# Mutating a minibinder against a GatB/YqeY domain protein

The target was a bacterial GatB/YqeY domain-containing protein.

Target sequence: MSIKSELRSELVDAMKSGDRRRRDAIRSVEAEVQTRRTAPGFSGTGEDDAFYQQVIGGYVKKMRKASSEYADLGERGKEMSEKLAFEAEYLSRWLPARLDEEQSRRLVAETVALLGVEGQPQAQGRVMGHIMAAHRQQVDGGLISRLVSEELAAP

Starting binder sequence: SEEEDPSTPGGRAKAERRKMRLLEEDLADSRKPLAVKLRALLYAIRKYPPGSKEWIEKVRANLRKIAIALAQVADIVAILLN

Structure prediction before any mutation:
Amino acid sequence: MSIKSELRSELVDAMKSGDRRRRDAIRSVEAEVQTRRTAPGFSGTGEDDAFYQQVIGGYVKKMRKASSEYADLGERGKEMSEKLAFEAEYLSRWLPARLDEEQSRRLVAETVALLGVEGQPQAQGRVMGHIMAAHRQQVDGGLISRLVSEELAAP
Amino acid sequence: SEEEDPSTPGGRAKAERRKMRLLEEDLADSRKPLAVKLRALLYAIRKYPPGSKEWIEKVRANLRKIAIALAQVADIVAILLN
């Protein structure tokens, strides 16, 4: 069952039950999908799982960042922070499982070894490019960038 | 809740009334963004010379936003008809 079909089913259920949080999250994804699908220069059907994951992944990243920023406001930002965290967690169910820090370190070490660039800090971009080409939806870019720098500096 | 117990006729009727109220509230919430977007379209139509680059860009952008808002209203109506 496609992500598009699952989102449709979830939206109908959320509307019937009055679940504004799921409803709003799904509507935001579908609005962005429609915006991209109708933009000049868009190619493809705009209905496949990879496209939906790209849209959802971008939304989840933005929501996690905004949630953290609202959390920094303390009690005043708490409600908005929690709302954004819920939406990010809910939508992440359609993304590949995220790697934790230990798994990310293993991926980075394996990639450095695969590319044969141990001890070569100048290879940062090459290692990052390789990881992002295969694992963009599973990794935190900031964490991976830090771990790659650490790995390339290690003896 | 027990008051909306689907195993009894009274519970089913109460659950149906709650569902209808929730959908009516969603529809009412959706009308405001649509009205705002329609007014923005009218403003854009009058602000720039018709056919200018700016006019085309602004009218097109507003029409896209209206189409998205209408799709959300259509979803609500589809549920009401089921």
């Amino acid at each position: 069952m496609s992500i598009k079909s699952e989102l449709r089913s979830e939206l109908v259920d959320a509307m019937k039950s009055g679940d504004r949080r799921r409803r709003d999250a799904i509507r935001s994804v579908e609005a962005e999908v429609q915006t991209r699908r109708t933009a000049p220069g868009f190619s493809g059907t705009g209905e496949d799982d990879a496209f939906y994951q790209q849209v959802i992944g971008g939304y989840v990243k933005k929501m996690r960042k905004a949630s953290s920023e609202y959390a920094d406001l303390g009690e005043r930002g708490k409600e908005m922070s929690e709302k954004l965290a819920f939406e990010a967690e809910y939508l992440s169910r359609w993304l590949p499982a995220r790697l934790d820090e230990e798994q990310s370190r293993r991926l980075v070490a394996e990639t450095v070894a695969l590319l044969g660039v141990e001890g070569q800090p100048q290879a940062q971009g090459r290692v990052m490019g390789h990881i992002m080409a295969a694992h963009r939806q599973q990794v935190d870019g900031g964490l991976i960038s830090r771990l790659v720098s650490e790995e390339l500096a290690a003896p | 809740s027990e008051e909306e117990d689907p195993s009894t006729p009274g519970g089913r009727a109460k659950a149906e009334r709650r569902k209808m109220r929730l959908l009516e509230e969603d529809l009412a919430d959706s009308r405001k963004p649509l009205a705002v977007k329609l007014r923005a379209l009218l403003y854009a139509i009058r602000k720039y010379p018709p056919g200018s680059k700016e006019w085309i860009e602004k009218v097109r952008a507003n029409l896209r936003k209206i189409a998205i808002a209408l799709a959300q209203v259509a979803d609500i109506v589809a549920i009401l008809l089921n």

Every structure and binding outcome described here was computed rather than measured.

## Candidate 1: Asp26→Phe

The Asp26→Phe variant was compared with the starting design, the first reference, and its predicted binding was worse. Asp26, in binder helix 1, had formed salt bridges with target Arg23 and Arg27. Phenylalanine lacks the charge for these, a plausible reason why the variant could not be placed reliably on the target.

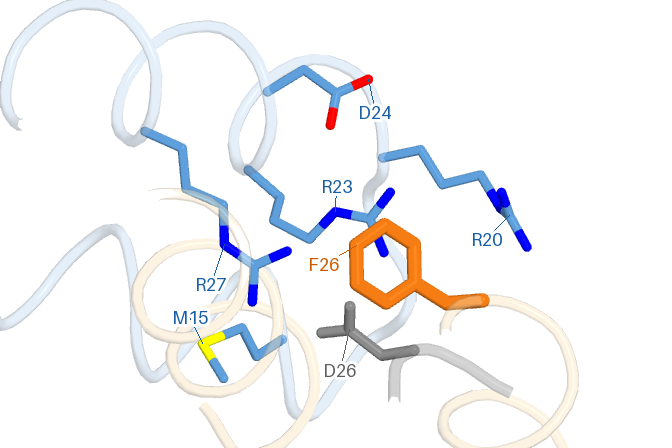
Asp26→Phe overlaid on the reference pose, with the old side chain gray, the new one orange, and target Met15, Arg20, Arg23, Asp24 and Arg27 blue. Here and below, any dashes link polar atoms that lie close in one sampled model; the discussion ignores those that don't recur across predictions.

## Candidate 2: Gln72→Asp + Ile79→Met

Making Gln72→Asp + Ile79→Met was expected to compromise binding. In binder helix 2, Gln72 had rested against target Arg27, and Ile79 against Val12, Met15 and Lys16. No dependable complex emerged, and neither mutation could be blamed separately.

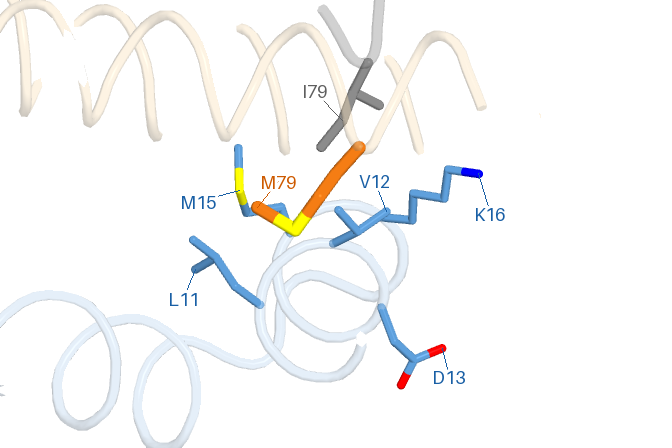
Ile79→Met overlaid on the reference pose, near target Leu11, Val12, Asp13, Met15 and Lys16.

## Candidate 3: Asp26→Tyr

With Asp26→Tyr, the binder's predicted hold on the target was looser. Like phenylalanine, tyrosine removed the charge that paired with target Arg23 and Arg27. Its hydroxyl was apparently no substitute, and the binder's placement was uncertain.

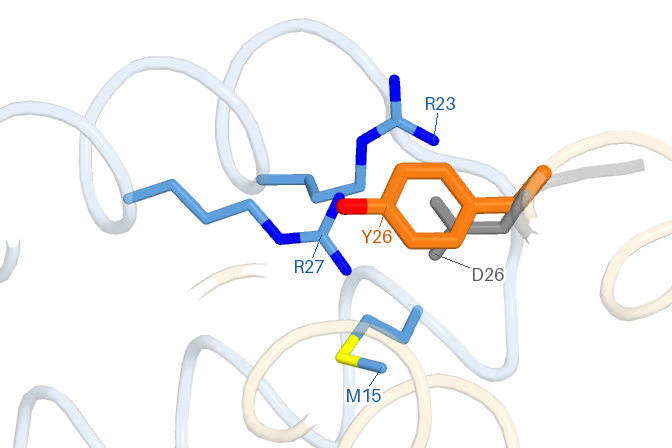
Asp26→Tyr overlaid on the reference pose, near target Met15, Arg23 and Arg27.

## Candidate 4: Ile76→Val

Modelled with the target, the Ile76→Val variant seemed a weaker binder. Ile76, in binder helix 2, had lain against target Met15. Valine is one carbon smaller and may have weakened that contact in this design, but there was no trustworthy structure to confirm it.

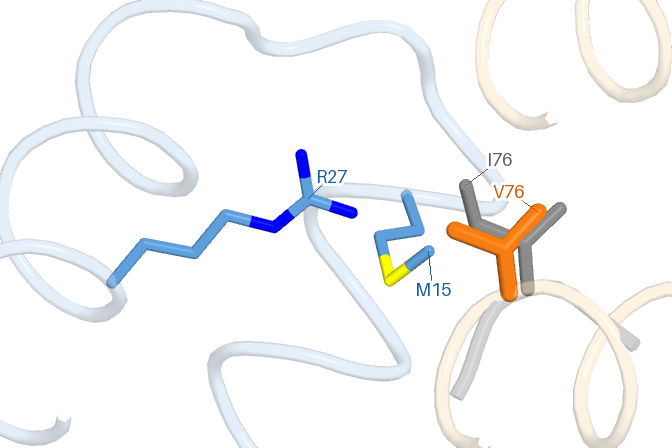
Ile76→Val beside target Met15 and Arg27.

## Candidate 5: Asp75→Glu

Set against the reference, Asp75→Glu was predicted to bind worse. Asp75, in binder helix 2, had made a salt bridge to target Arg8 and touched Met15. Glutamate kept the charge yet gave no clear binding mode, suggesting that side-chain length mattered too.

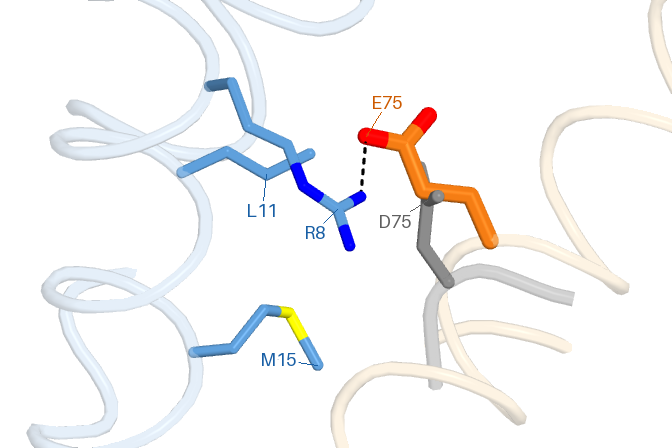
Asp75→Glu beside target Arg8, Leu11 and Met15.

## Candidate 6: Ile76→Trp

Introducing Ile76→Trp was expected to impair binding. The isoleucine's contact with target Met15 gave way to an unresolved interface, perhaps because the bulky indole ring was hard to accommodate.

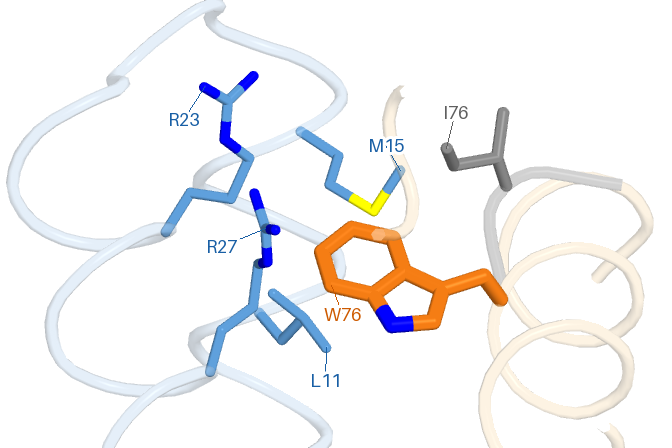
Ile76→Trp beside target Leu11, Met15, Arg23 and Arg27.

## Candidate 7: Arg64→Asn

The computed effect of Arg64→Asn was a tighter hold, and this candidate became the reference. Arg64, in binder helix 2, had hydrogen-bonded to target Thr38, whereas asparagine bonded to both Thr35 and Thr38. A short, neutral amide may have suited these hydroxyl-bearing residues better than a long, charged side chain.

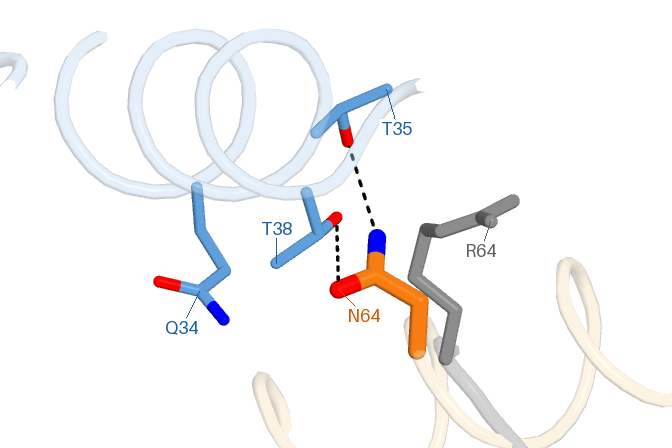
Arg64→Asn beside target Gln34, Thr35 and Thr38.

## Candidate 8: Asp26→Phe

Modelled on the reference carrying Asn64, Asp26→Phe appeared to give a far weaker binder. The charge facing target Arg23 and Arg27 was again removed, and no convincing complex formed. The gain on helix 2 evidently did not compensate.

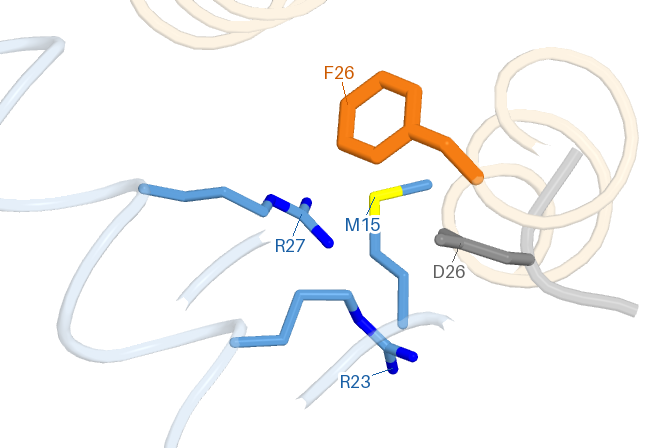
Asp26→Phe beside target Met15, Arg23 and Arg27.

## Candidate 9: Asp29→Thr

Compared with the reference, Asp29→Thr had far worse predicted binding. Asp29, in binder helix 1, had formed a salt bridge with target Arg20. Neutral threonine could not replace it, which may explain the binder's uncertain placement.

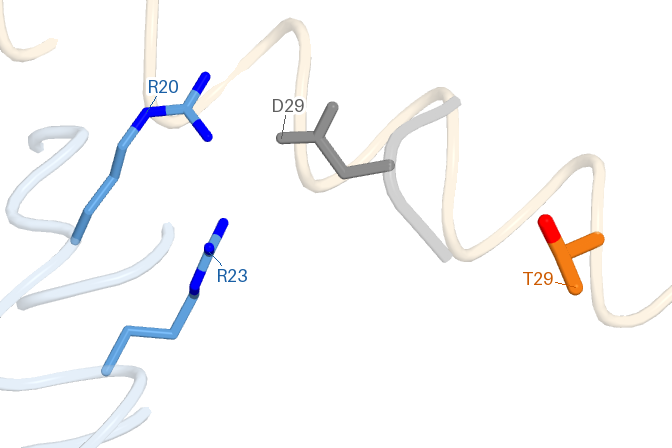
Asp29→Thr overlaid on the reference pose, near target Arg20 and Arg23.

## Candidate 10: Asp29→Trp

Making Asp29→Trp was expected to compromise binding severely. Target Arg20 again lost its acidic partner, and the modelled complex was unreliable. With both a small and a large neutral residue faring badly, charge was the likely common factor.

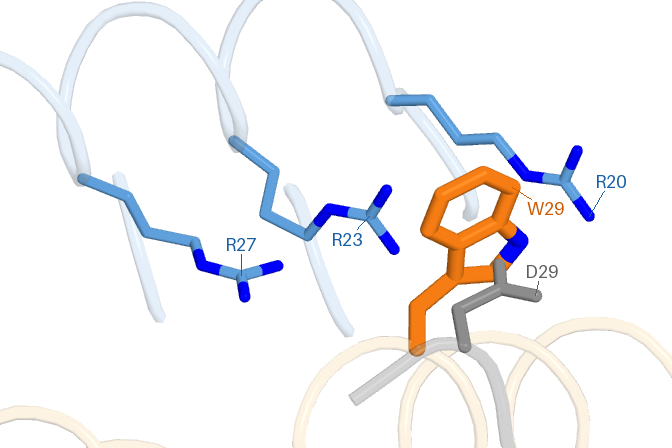
Asp29→Trp beside target Arg20, Arg23 and Arg27.

## Candidate 11: Pro33→Glu

With Pro33→Glu, the predicted hold was far tighter, and the mutation joined Asn64 in the reference. Neither residue at this position in binder helix 1 touched the target consistently. Elsewhere, binder Lys19 lost its contact with target Lys16, and binder Asp29 its salt bridge with target Arg20.

The contacts therefore did not explain the gain. Replacing proline may have steadied the helix, or the added negative charge may have complemented the target's arginines.

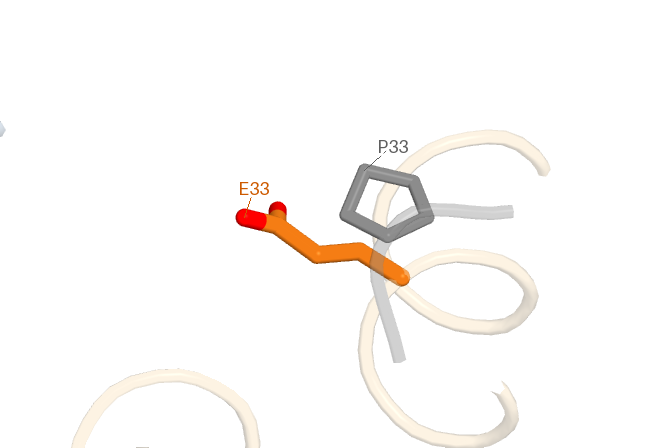
Pro33→Glu, with no target residue close enough to be drawn.

## Candidate 12: Asp75→Val

In the model, the Asp75→Val variant seemed a much weaker binder. Valine could not pair with target Arg8 as aspartate had, and no reliable arrangement was found. Together with the glutamate result, this suggested that the position needed a short, acidic side chain.

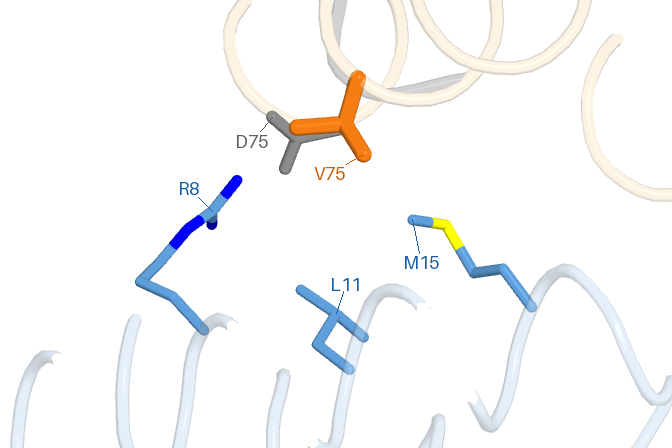
Asp75→Val overlaid on the reference pose, near target Arg8, Leu11 and Met15.

## Candidate 13: Ile76→Trp

Against the reference carrying Glu33 and Asn64, Ile76→Trp was predicted to bind far worse. By now binder Ile76 only grazed target Met15 and Arg27, and tryptophan merely brushed Met15. The extra bulk bought no packing, although such faint contacts did not account for the size of the loss.

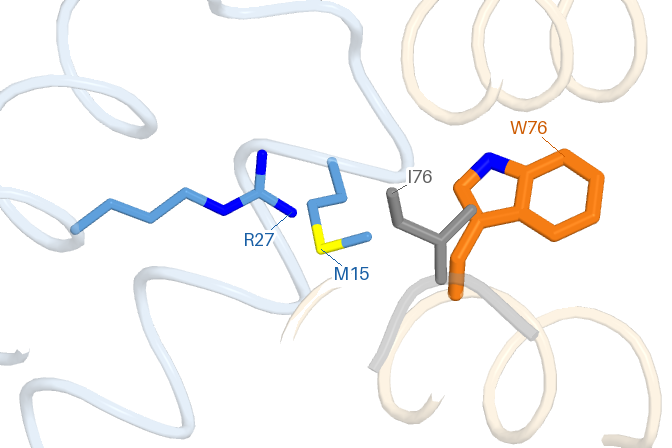
Ile76→Trp beside target Met15 and Arg27.

## Candidate 14: Asp26→Phe + Ile76→Gly

Making Asp26→Phe + Ile76→Gly was expected to improve binding, and both mutations entered the reference. In place of aspartate's salt bridges, Phe26 nestled against target Met15, Arg23 and Arg27. An aromatic ring can lie against both methionine and the long side chain of arginine. Gly76 made only glancing contact with target Met15.

The binder also shifted. Its Arg18 gained a hydrogen bond to the backbone of target Lys16, its Leu22 settled against that lysine, and its Asp29 regained the bridge to target Arg20. Meanwhile, binder Leu23 and Arg60 came away from target Met15 and Pro40, respectively, and binder Asn64 lost its hydrogen bond to target Thr35.

Phe26 had fared poorly as a single mutation. Removing the side chain at position 76 may have let the binder settle so that the ring fitted. However, Glu33 had also arrived since those earlier candidates, so the gain could not be assigned to either mutation alone.

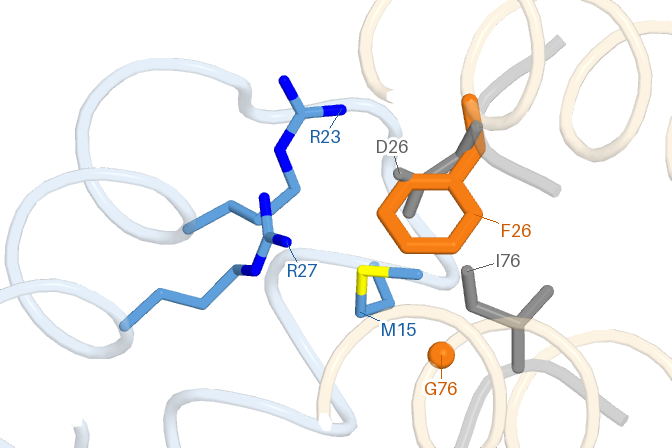
Asp26→Phe + Ile76→Gly beside target Met15, Arg23 and Arg27.

## Candidate 15: Pro49→Lys

Pro49→Lys left the predicted hold about as tight as before and was not kept. The position lay in a binder loop, where neither proline nor lysine made lasting contact with the target.

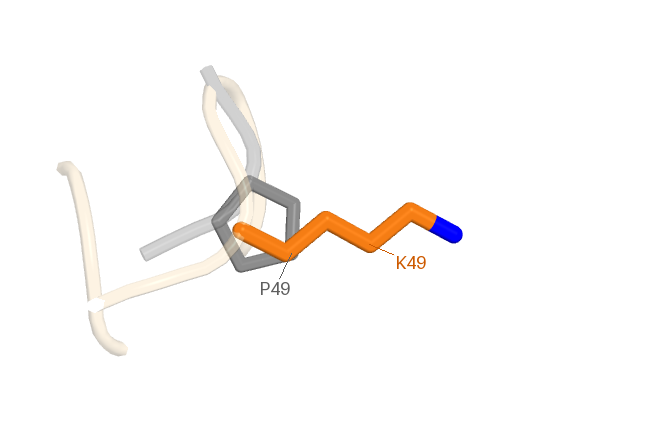
Pro49→Lys, with no target residue near enough to show.

## Candidate 16: Ala28→Glu + Ser30→Ala

Modelled in the complex, Ala28→Glu + Ser30→Ala seemed to make little difference to binding, so the reference stood. Neither position in binder helix 1 engaged the target steadily, before or after. Binder Gln72 gained a hydrogen bond to target Arg27, without evident benefit.

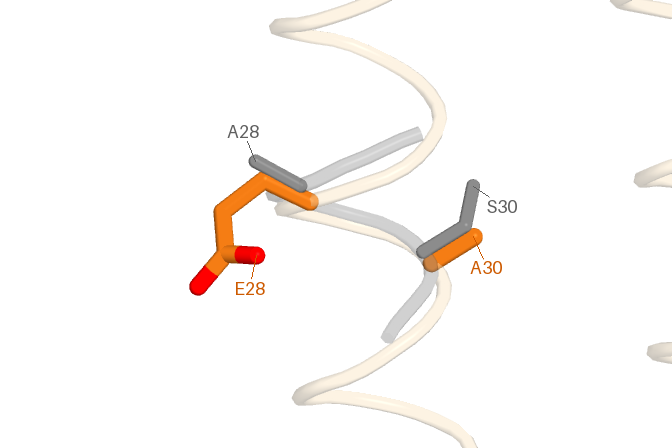
Ala28→Glu + Ser30→Ala, with no target residue close enough to be drawn.

## The final design

The best design was candidate 14, carrying Asp26→Phe + Pro33→Glu + Arg64→Asn + Ile76→Gly. Its predicted binding was far better than that of the starting design, and its interface was modelled with confidence.

Final binder sequence: SEEEDPSTPGGRAKAERRKMRLLEEFLADSRKELAVKLRALLYAIRKYPPGSKEWIEKVRANLNKIAIALAQVADGVAILLN

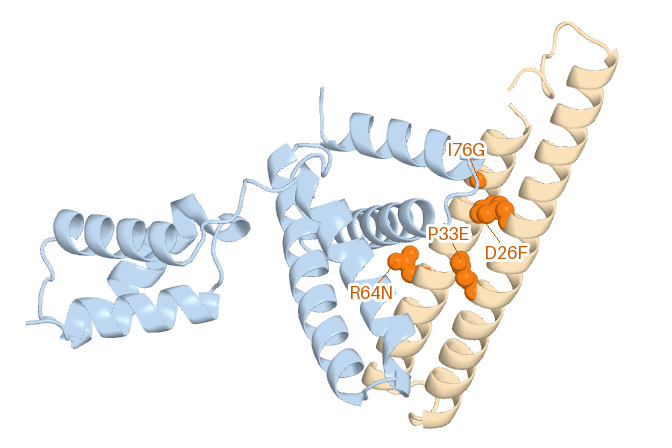
The final complex, with the target pale blue, the binder pale orange, and side chains that differ from the start as orange spheres.

## What the predictions favored

On binder helix 1, the predictions favored acidic residues facing the target's arginines. In the final model, Asp29 paired with target Arg20 and Arg23, and Glu33 with target Arg27, a bridge not seen consistently when Glu33 was introduced. Phe26 packed against target Met15, Arg23 and Arg27, but was favored only in the company of Glu33 and Gly76. Binder Arg18 and Leu22 held target Lys16.

On binder helix 2, the favored design kept a short acid, Asp75, opposite target Arg8. Nonpolar residues supplied packing: Ile68 against target Ala31, Gln34 and Thr35, Ile79 against the patch around target Val12 and Met15, and Leu80 against that methionine. Binder Gln72 hydrogen-bonded to the backbone of target Arg27. Asparagine was preferred to arginine at binder position 64, although its hydrogen bonds did not persist in the final model.

The predictions argued against threonine or tryptophan at binder position 29, glutamate or valine at 75, and Asp72 combined with Met79. They also disfavored tryptophan at 76 and, in the earlier designs, valine at 76 or a lone aromatic replacement for Asp26.